Student: The target is the bacterial nucleoid-associated protein HKN72_15590: MTDLSQLMQLSQQLQSKMTELQESLESKTVSASSGGGMVTVTVDGKGHAKQVQIDPTCVDPRDVEMLEDLVLAAMSEAQNKAQAEYEKEMRKTTGGLPMNIPGLPKLF

The starting design is a 74-residue minibinder: PTLRELLDSSDRHVAAIRRDPNSPRAVRIALFELEHILRQFPDQLSGRQRRRLDRAVRELERIKRRLKREAAAR

Predicted complex (target, then binder):
Amino acid sequence: MTDLSQLMQLSQQLQSKMTELQESLESKTVSASSGGGMVTVTVDGKGHAKQVQIDPTCVDPRDVEMLEDLVLAAMSEAQNKAQAEYEKEMRKTTGGLPMNIPGLPKLF
Amino acid sequence: PTLRELLDSSDRHVAAIRRDPNSPRAVRIALFELEHILRQFPDQLSGRQRRRLDRAVRELERIKRRLKREAAAR
Repeated sequence: MTDLSQLMQLSQQLQSKMTELQESLESKTVSASSGGGMVTVTVDGKGHAKQVQIDPTCVDPRDVEMLEDLVLAAMSEAQNKAQAEYEKEMRKTTGGLPMNIPGLPKLF
Repeated sequence: PTLRELLDSSDRHVAAIRRDPNSPRAVRIALFELEHILRQFPDQLSGRQRRRLDRAVRELERIKRRLKREAAAR
């Protein structure tokens, strides 16, 4: 095999691995809560929001800022968990080299 | 959520604020959790637990006031 042919084969294997990674991340969800479970946010492995669950006992029309804080905190934590899962899966796919992959959210 | 889960969550959040007391949002959420426990489980708290929660509330209120003063000074 030539050096160019070896590079093309490696490139194709890498692309196949990256497609598998994207599919794996899309199929996974992570959740996080705030306010001791009053708000729960679920995102997928790419960081896309899938669900927000709010306990009515934390909803007070006179204090909308508290609800906004609870949602933001739960969302931020869910995205942090998704980032950790992405980094874990990336290490498995690349053999330990962290890389930015075209087509995945830059947020991670 | 159970009382045990809420106590564990509030303990973690209070500890995190003690290490880094510079997030107004974290302070507001932790106060919300502590006040929720005190309001929803008054008969299930020991006297020691209640006093510990009350102290945590007072501590976080002091931090909240300091952060508000610092924001106003900017």

How does it sit?

Tutor: Every structure and outcome here is computed, not measured. The binder's second helix lays Phe32 against target Gly35, Met38, Cys58, Met66 and Leu70, flanked by its own Ile29 and His36. Binder Arg25 and Arg28 face an acidic target helix, while binder Pro1, Leu6 and Glu33 meet the target's glycine loop.

Student: Binder Pro1 touches target Gly36, Gly37 and Met38; binder Arg28 pairs with target Glu65 and Asp69. Is P1I/R28Q expected to increase affinity?

Tutor: No; a decrease is expected, with no reliable placement. Neutral glutamine cannot form arginine's salt bridges, which may contribute.

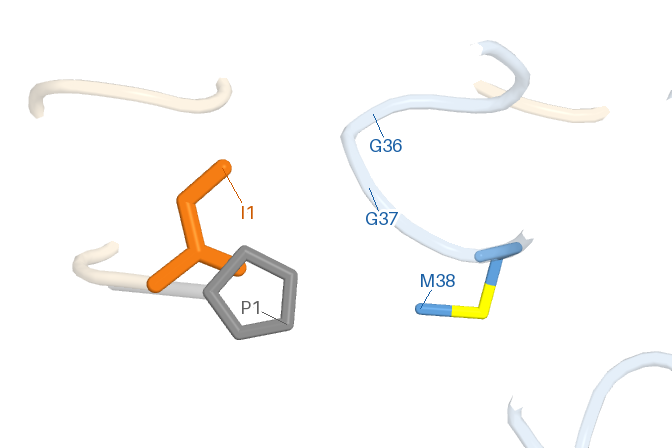
P1I overlaid on the parent's pose, old side chain gray and new orange, with target Gly36, Gly37 and Met38 blue. Here and below, any dashes link polar atoms that lie close in one sampled model; the description keeps to bonds found in a majority of the models.

Student: Binder Arg52, in the third helix, has no lasting target contact. Is R52E a predicted gain, loss or neutral?

Tutor: Neutral. Glutamate also makes no steady contact, probably explaining why the charge reversal is tolerated.

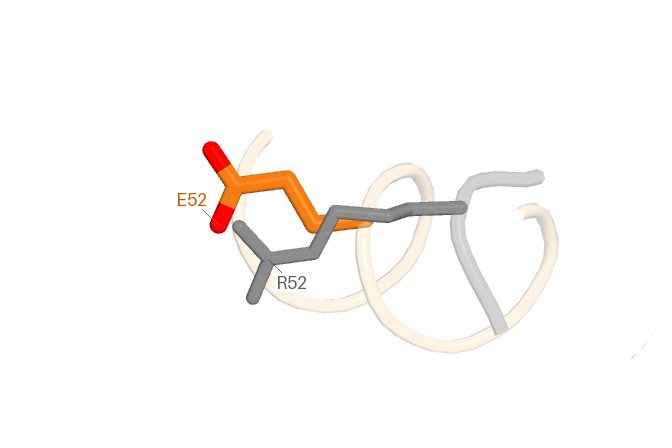
R52E, with no target residue nearby.

Student: P1L/S9N/F32Q replaces the binder's loop-touching proline, its central phenylalanine and Ser9, which grazes target Gly36. Is predicted binding stronger than the parent's?

Tutor: No, far weaker, and the pose is uncertain. Polar glutamine probably suits the hydrophobic patch poorly, though its effect isn't isolated.

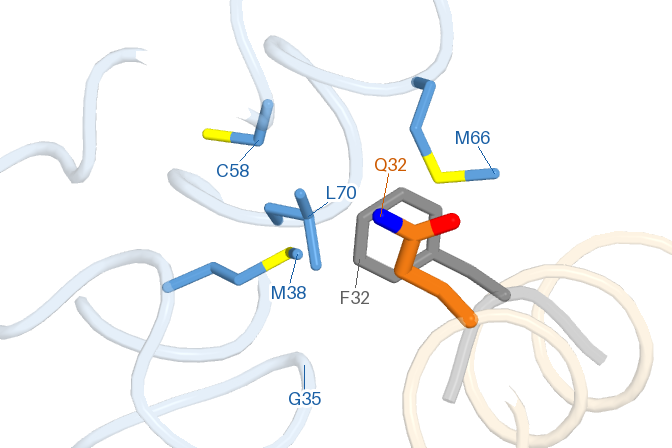
F32Q with target Gly35, Met38, Cys58, Met66 and Leu70.

Student: Would E5D/S10A/H36Y help or hurt? Of these binder positions, only His36 touches the target, at Met38.

Tutor: Neither, really, by prediction, so the parent stays. Tyrosine keeps that contact, plausibly as one ring replacing another; binder Pro1 leaves target Gly36.

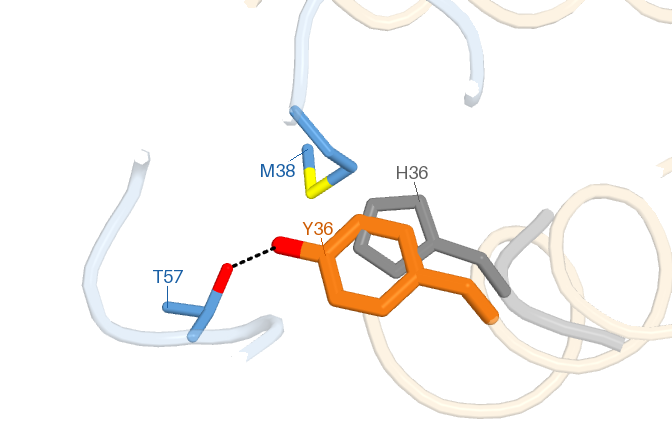
H36Y with target Met38 and Thr57.

Student: Binder Leu6 and Ser9 adjoin target Gly36, and binder Glu33 hydrogen-bonds to that loop's backbone. Does L6W/S9Y/E33Y leave binding intact?

Tutor: No, predicted binding is severely impaired, without a dependable pose. Three bulky rings may crowd the loop while sacrificing glutamate's hydrogen bonds.

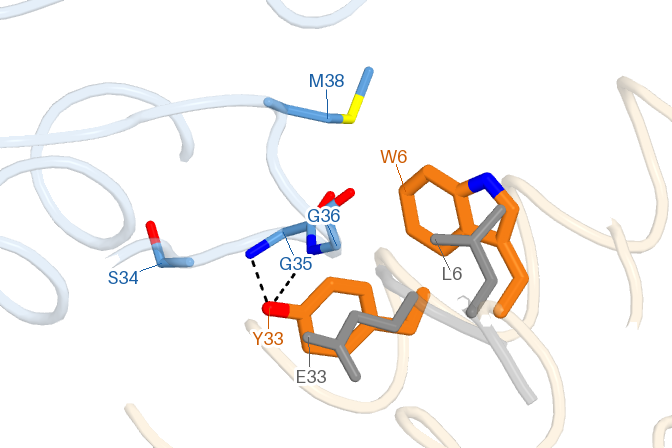
E33Y and L6W with target Ser34, Gly35, Gly36 and Met38.

Student: Binder Ile29 rests against target Asp69 and Leu70. Is I29W/F32L/E33R, which also replaces the central ring and loop-bonding glutamate, expected to increase affinity?

Tutor: No; a large decrease is expected. No convincing arrangement emerges. Tryptophan may be too large, leucine too small, or arginine unsuited to the loop's backbone.

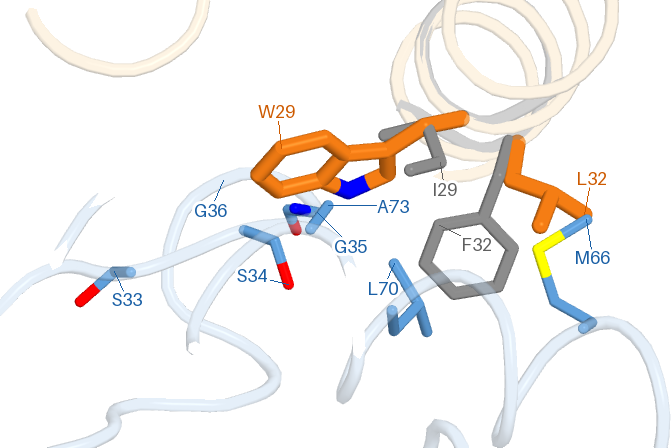
F32L and I29W overlaid on the parent's pose, near target Gly35, Met66, Leu70 and Ala73.

Student: Binder Arg25 pairs with target Asp69 and touches target Leu72. How would you label R25H/R28M/I29V, all facing that helix?

Tutor: A predicted loss, with the placement unresolved. Removing both arginines probably costs attraction to the acidic surface.

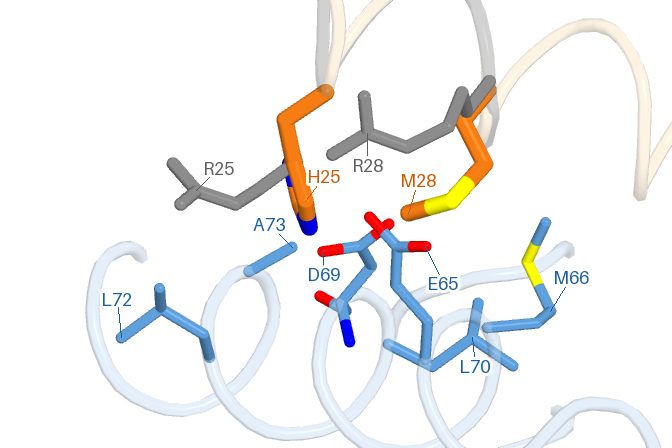
R28M and R25H overlaid on the parent's pose, near target Glu65, Asp69 and Leu72.

Student: Binder Glu5 and Leu7 lack steady contacts, whereas His36 meets target Met38. Is E5D/L7R/H36Y a stronger binder than the parent?

Tutor: Yes, predicted stronger, and it becomes the parent. Binder Asp5 reaches target Gly36 and tyrosine keeps target Met38, although binder Arg25 loses its salt bridge and Pro1 leaves target Gly36. E5D/H36Y was neutral alongside S10A, suggesting that L7R matters, but no contact explains how.

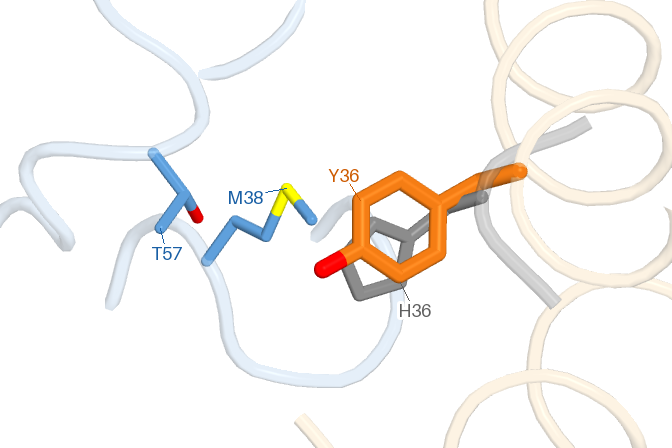
H36Y beside target Met38 and Thr57.

Student: In this parent, binder Asp5 touches target Gly36, Arg28 pairs with target Asp69, and Phe32 meets target Met38 and Met66. Would D5Q/R28A/F32I help or hurt?

Tutor: It is predicted to hurt. The replacements keep those neighbours, and isoleucine adds target Leu70, but the salt bridge disappears. Losing charge and ring may outweigh new hydrogen bonds elsewhere, to target Thr57 and Ser76.

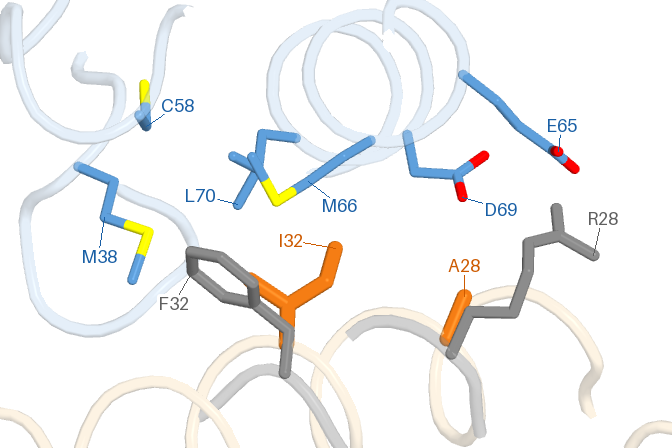
F32I and R28A with target Met38, Met66, Asp69 and Leu70.

Student: Leu6, in the binder's first helix, leans on target Gly36. Does L6V leave binding intact?

Tutor: Yes, and predicted binding improves, so it carries forward. Valine meets target Met38, binder Pro1 gains target Gly37 and Asp55, and binder Ser9 gains target Gly35. The shorter side chain may let this helix settle closer.

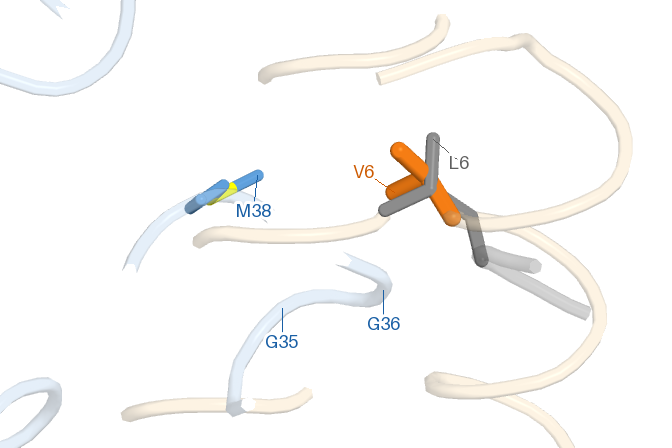
L6V with target Gly35, Gly36 and Met38.

Student: Binder Tyr36 now hydrogen-bonds to target Thr57, with Asp5 on the glycine loop and Phe32 on the hydrophobic patch. Is D5N/F32M/Y36F expected to increase affinity?

Tutor: No; a large decrease is expected. Methionine misses target Cys58, phenylalanine lacks the hydroxyl for target Thr57, and binder Val6 leaves target Met38. These losses may add up.

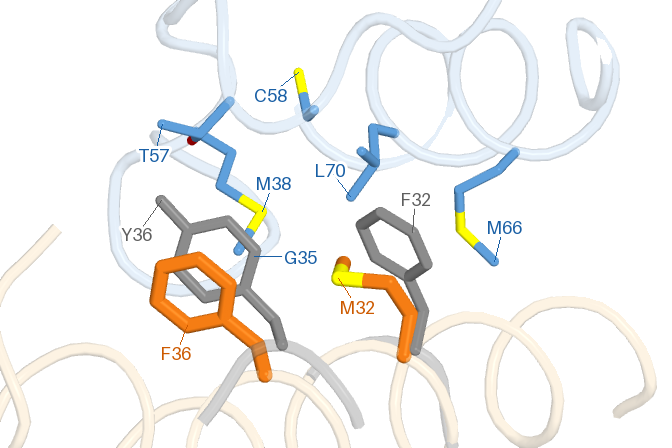
F32M and Y36F with target Met38, Thr57, Cys58 and Met66.

Student: At those same contact positions, is D5H/F32W/Y36V a gain, loss or neutral?

Tutor: A large predicted loss. Histidine and tryptophan keep their predecessors' partners, but the new valine loses target Met38 and Thr57, and binder Pro1 and Val6 shed contacts. Valine seems too short there, though tryptophan could also disturb the fit.

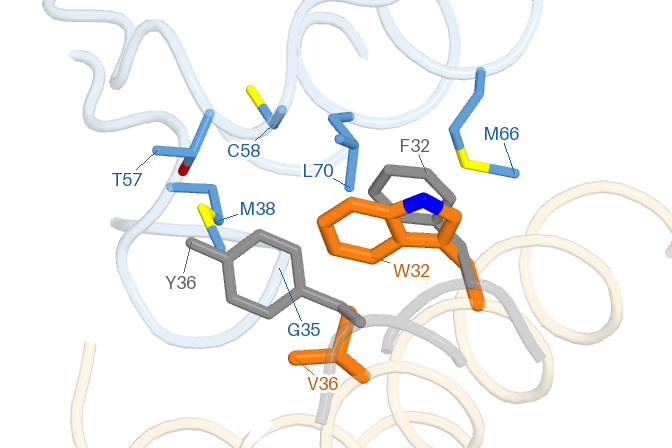
F32W and Y36V with target Met38, Thr57, Cys58 and Leu70.

Student: Binder Leu34 sits in the second helix without engaging the target. Is L34I stronger than the parent?

Tutor: No, predicted equivalent, and it isn't kept. Isoleucine is similarly hydrophobic and also stays off the interface.

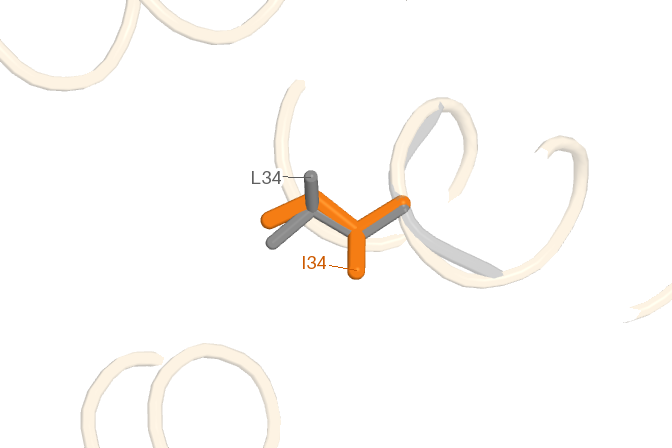
L34I, with no target residue nearby.

Student: Binder Arg25 touches target Asp69 and Leu72; binder Phe32 covers the patch, and Gln40 has no steady partner. Would R25E/F32L/Q40K help or hurt?

Tutor: It is predicted to hurt badly, leaving no trustworthy pose. Glutamate may repel target Asp69, and leucine may cover the patch less well.

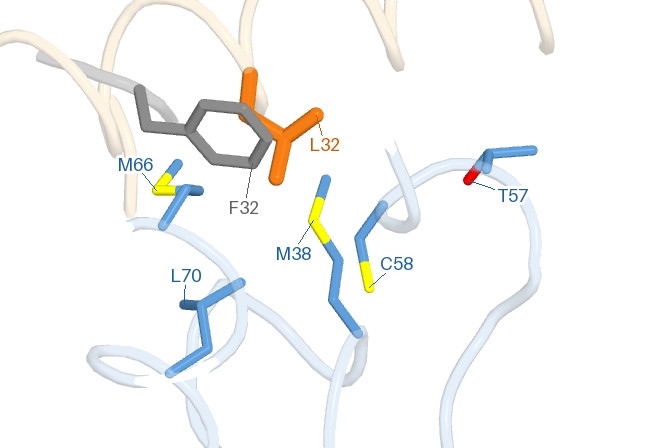
F32L with target Met38, Thr57, Cys58, Met66 and Leu70.

Student: Binder Ser9 and Glu33 hydrogen-bond to the backbone of target Gly36 and Gly35, respectively. Does S9Y/F32Y/E33L leave binding intact?

Tutor: No, modelled binding is greatly impaired, and the placement is unclear. Both bonds are probably lost, and the hydrophobic patch may resist an added hydroxyl.

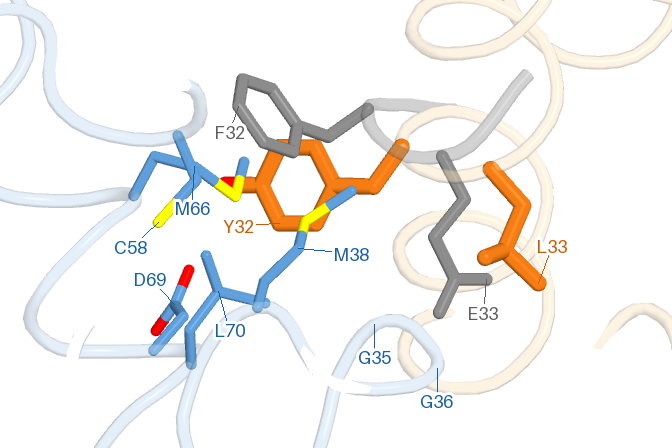
F32Y and E33L overlaid on the parent's pose, near target Gly35, Gly36, Met38 and Met66.

Student: R25K/R28E/F32A changes both binder arginines beside target Asp69, plus the central ring. Is an affinity increase expected?

Tutor: No; a steep decrease is expected, without a credible pose. Alanine likely leaves the patch uncovered, while glutamate sets acid against acid.

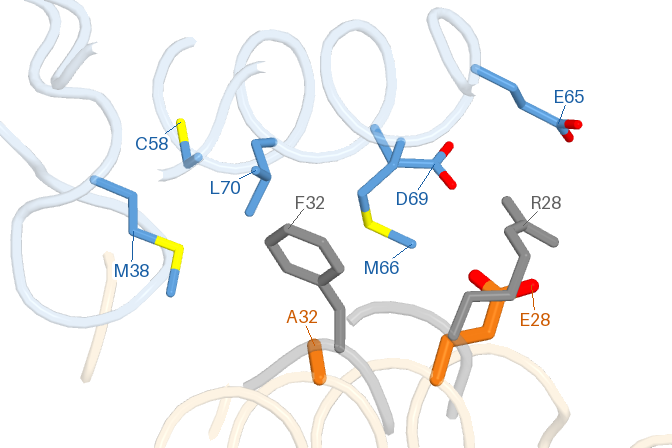
F32A and R28E overlaid on the parent's pose, near target Met38, Glu65, Met66 and Asp69.

Student: Binder Ser10, Glu35 and Arg52 lack stable target contacts. What label fits S10A/E35H/R52A?

Tutor: Neutral for predicted binding, so the parent stays. The replacements likewise find no partners, which probably explains the tolerance.

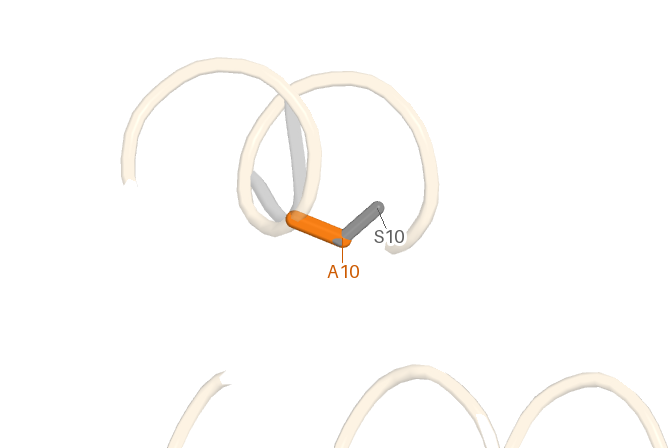
S10A, with no target residue nearby.

Student: The binder's loop residue Ser23 and helical Gln40 and Ile63 also lack steady contacts. Is S23D/Q40H/I63V stronger than the parent?

Tutor: Yes, predicted stronger, and all three substitutions carry forward. Binder His40 only brushes target Thr57, and binder Ser9 stops packing against target Gly35. The contacts don't explain the gain.

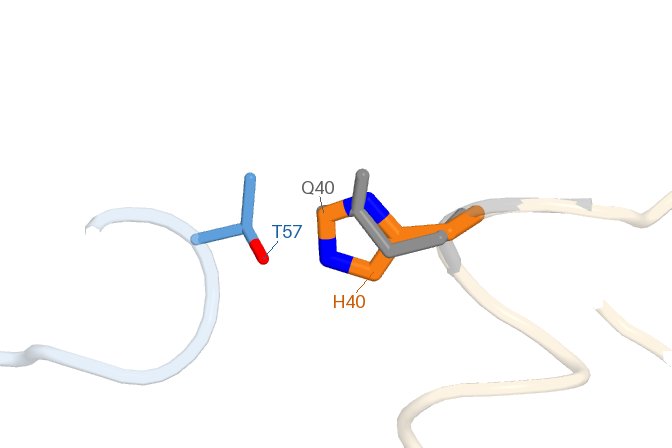
Q40H with target Thr57.

Student: Binder His13 and Ala26, in the first and second helices, have no regular target partners. Would H13N/A26R help or hurt?

Tutor: It is predicted to help, and both are kept. Neither makes a steady contact, and binder Pro1, Asp5 and Val6 lose packing. Added positive charge near the acidic helix might contribute, but that is conjecture.

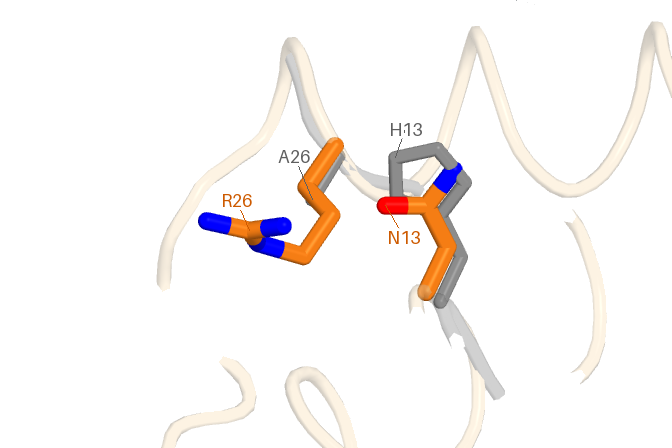
H13N and A26R, with no target residue nearby.

Student: Which design is best overall?

Tutor: This last one, predicted to bind far better than the start. It carries E5D/L6V/L7R/H13N/S23D/A26R/H36Y/Q40H/I63V: PTLRDVRDSSDRNVAAIRRDPNDPRRVRIALFELEYILRHFPDQLSGRQRRRLDRAVRELERVKRRLKREAAAR

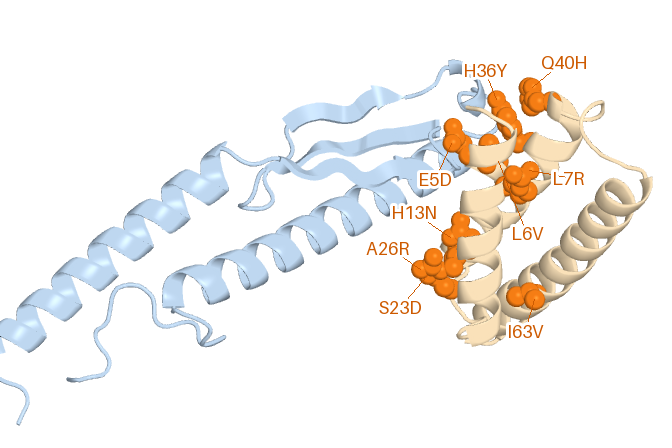
The final complex, target pale blue and binder pale orange, with changed side chains as orange spheres.

Student: What does this target want from a binder?

Tutor: The final interface is confidently modelled, and the predictions favor a hydrophobic centre with polar edges. Binder Phe32 covers target Met38, Cys58, Met66 and Leu70, supported by binder Ile29. Binder Tyr36 offers a ring to target Met38 and a hydroxyl to target Thr57. Positive side chains at binder positions 25 and 28 complement the acidic pair, target Glu65 and Asp69. At the glycine loop, they favor backbone hydrogen bonds from binder Ser9 and Glu33, with compact valine at position 6, the only improvement isolated to one substitution.

They disfavor bulky rings against that loop, acids facing the acidic helix, and replacing binder Phe32, though these lessons all come from combined substitutions.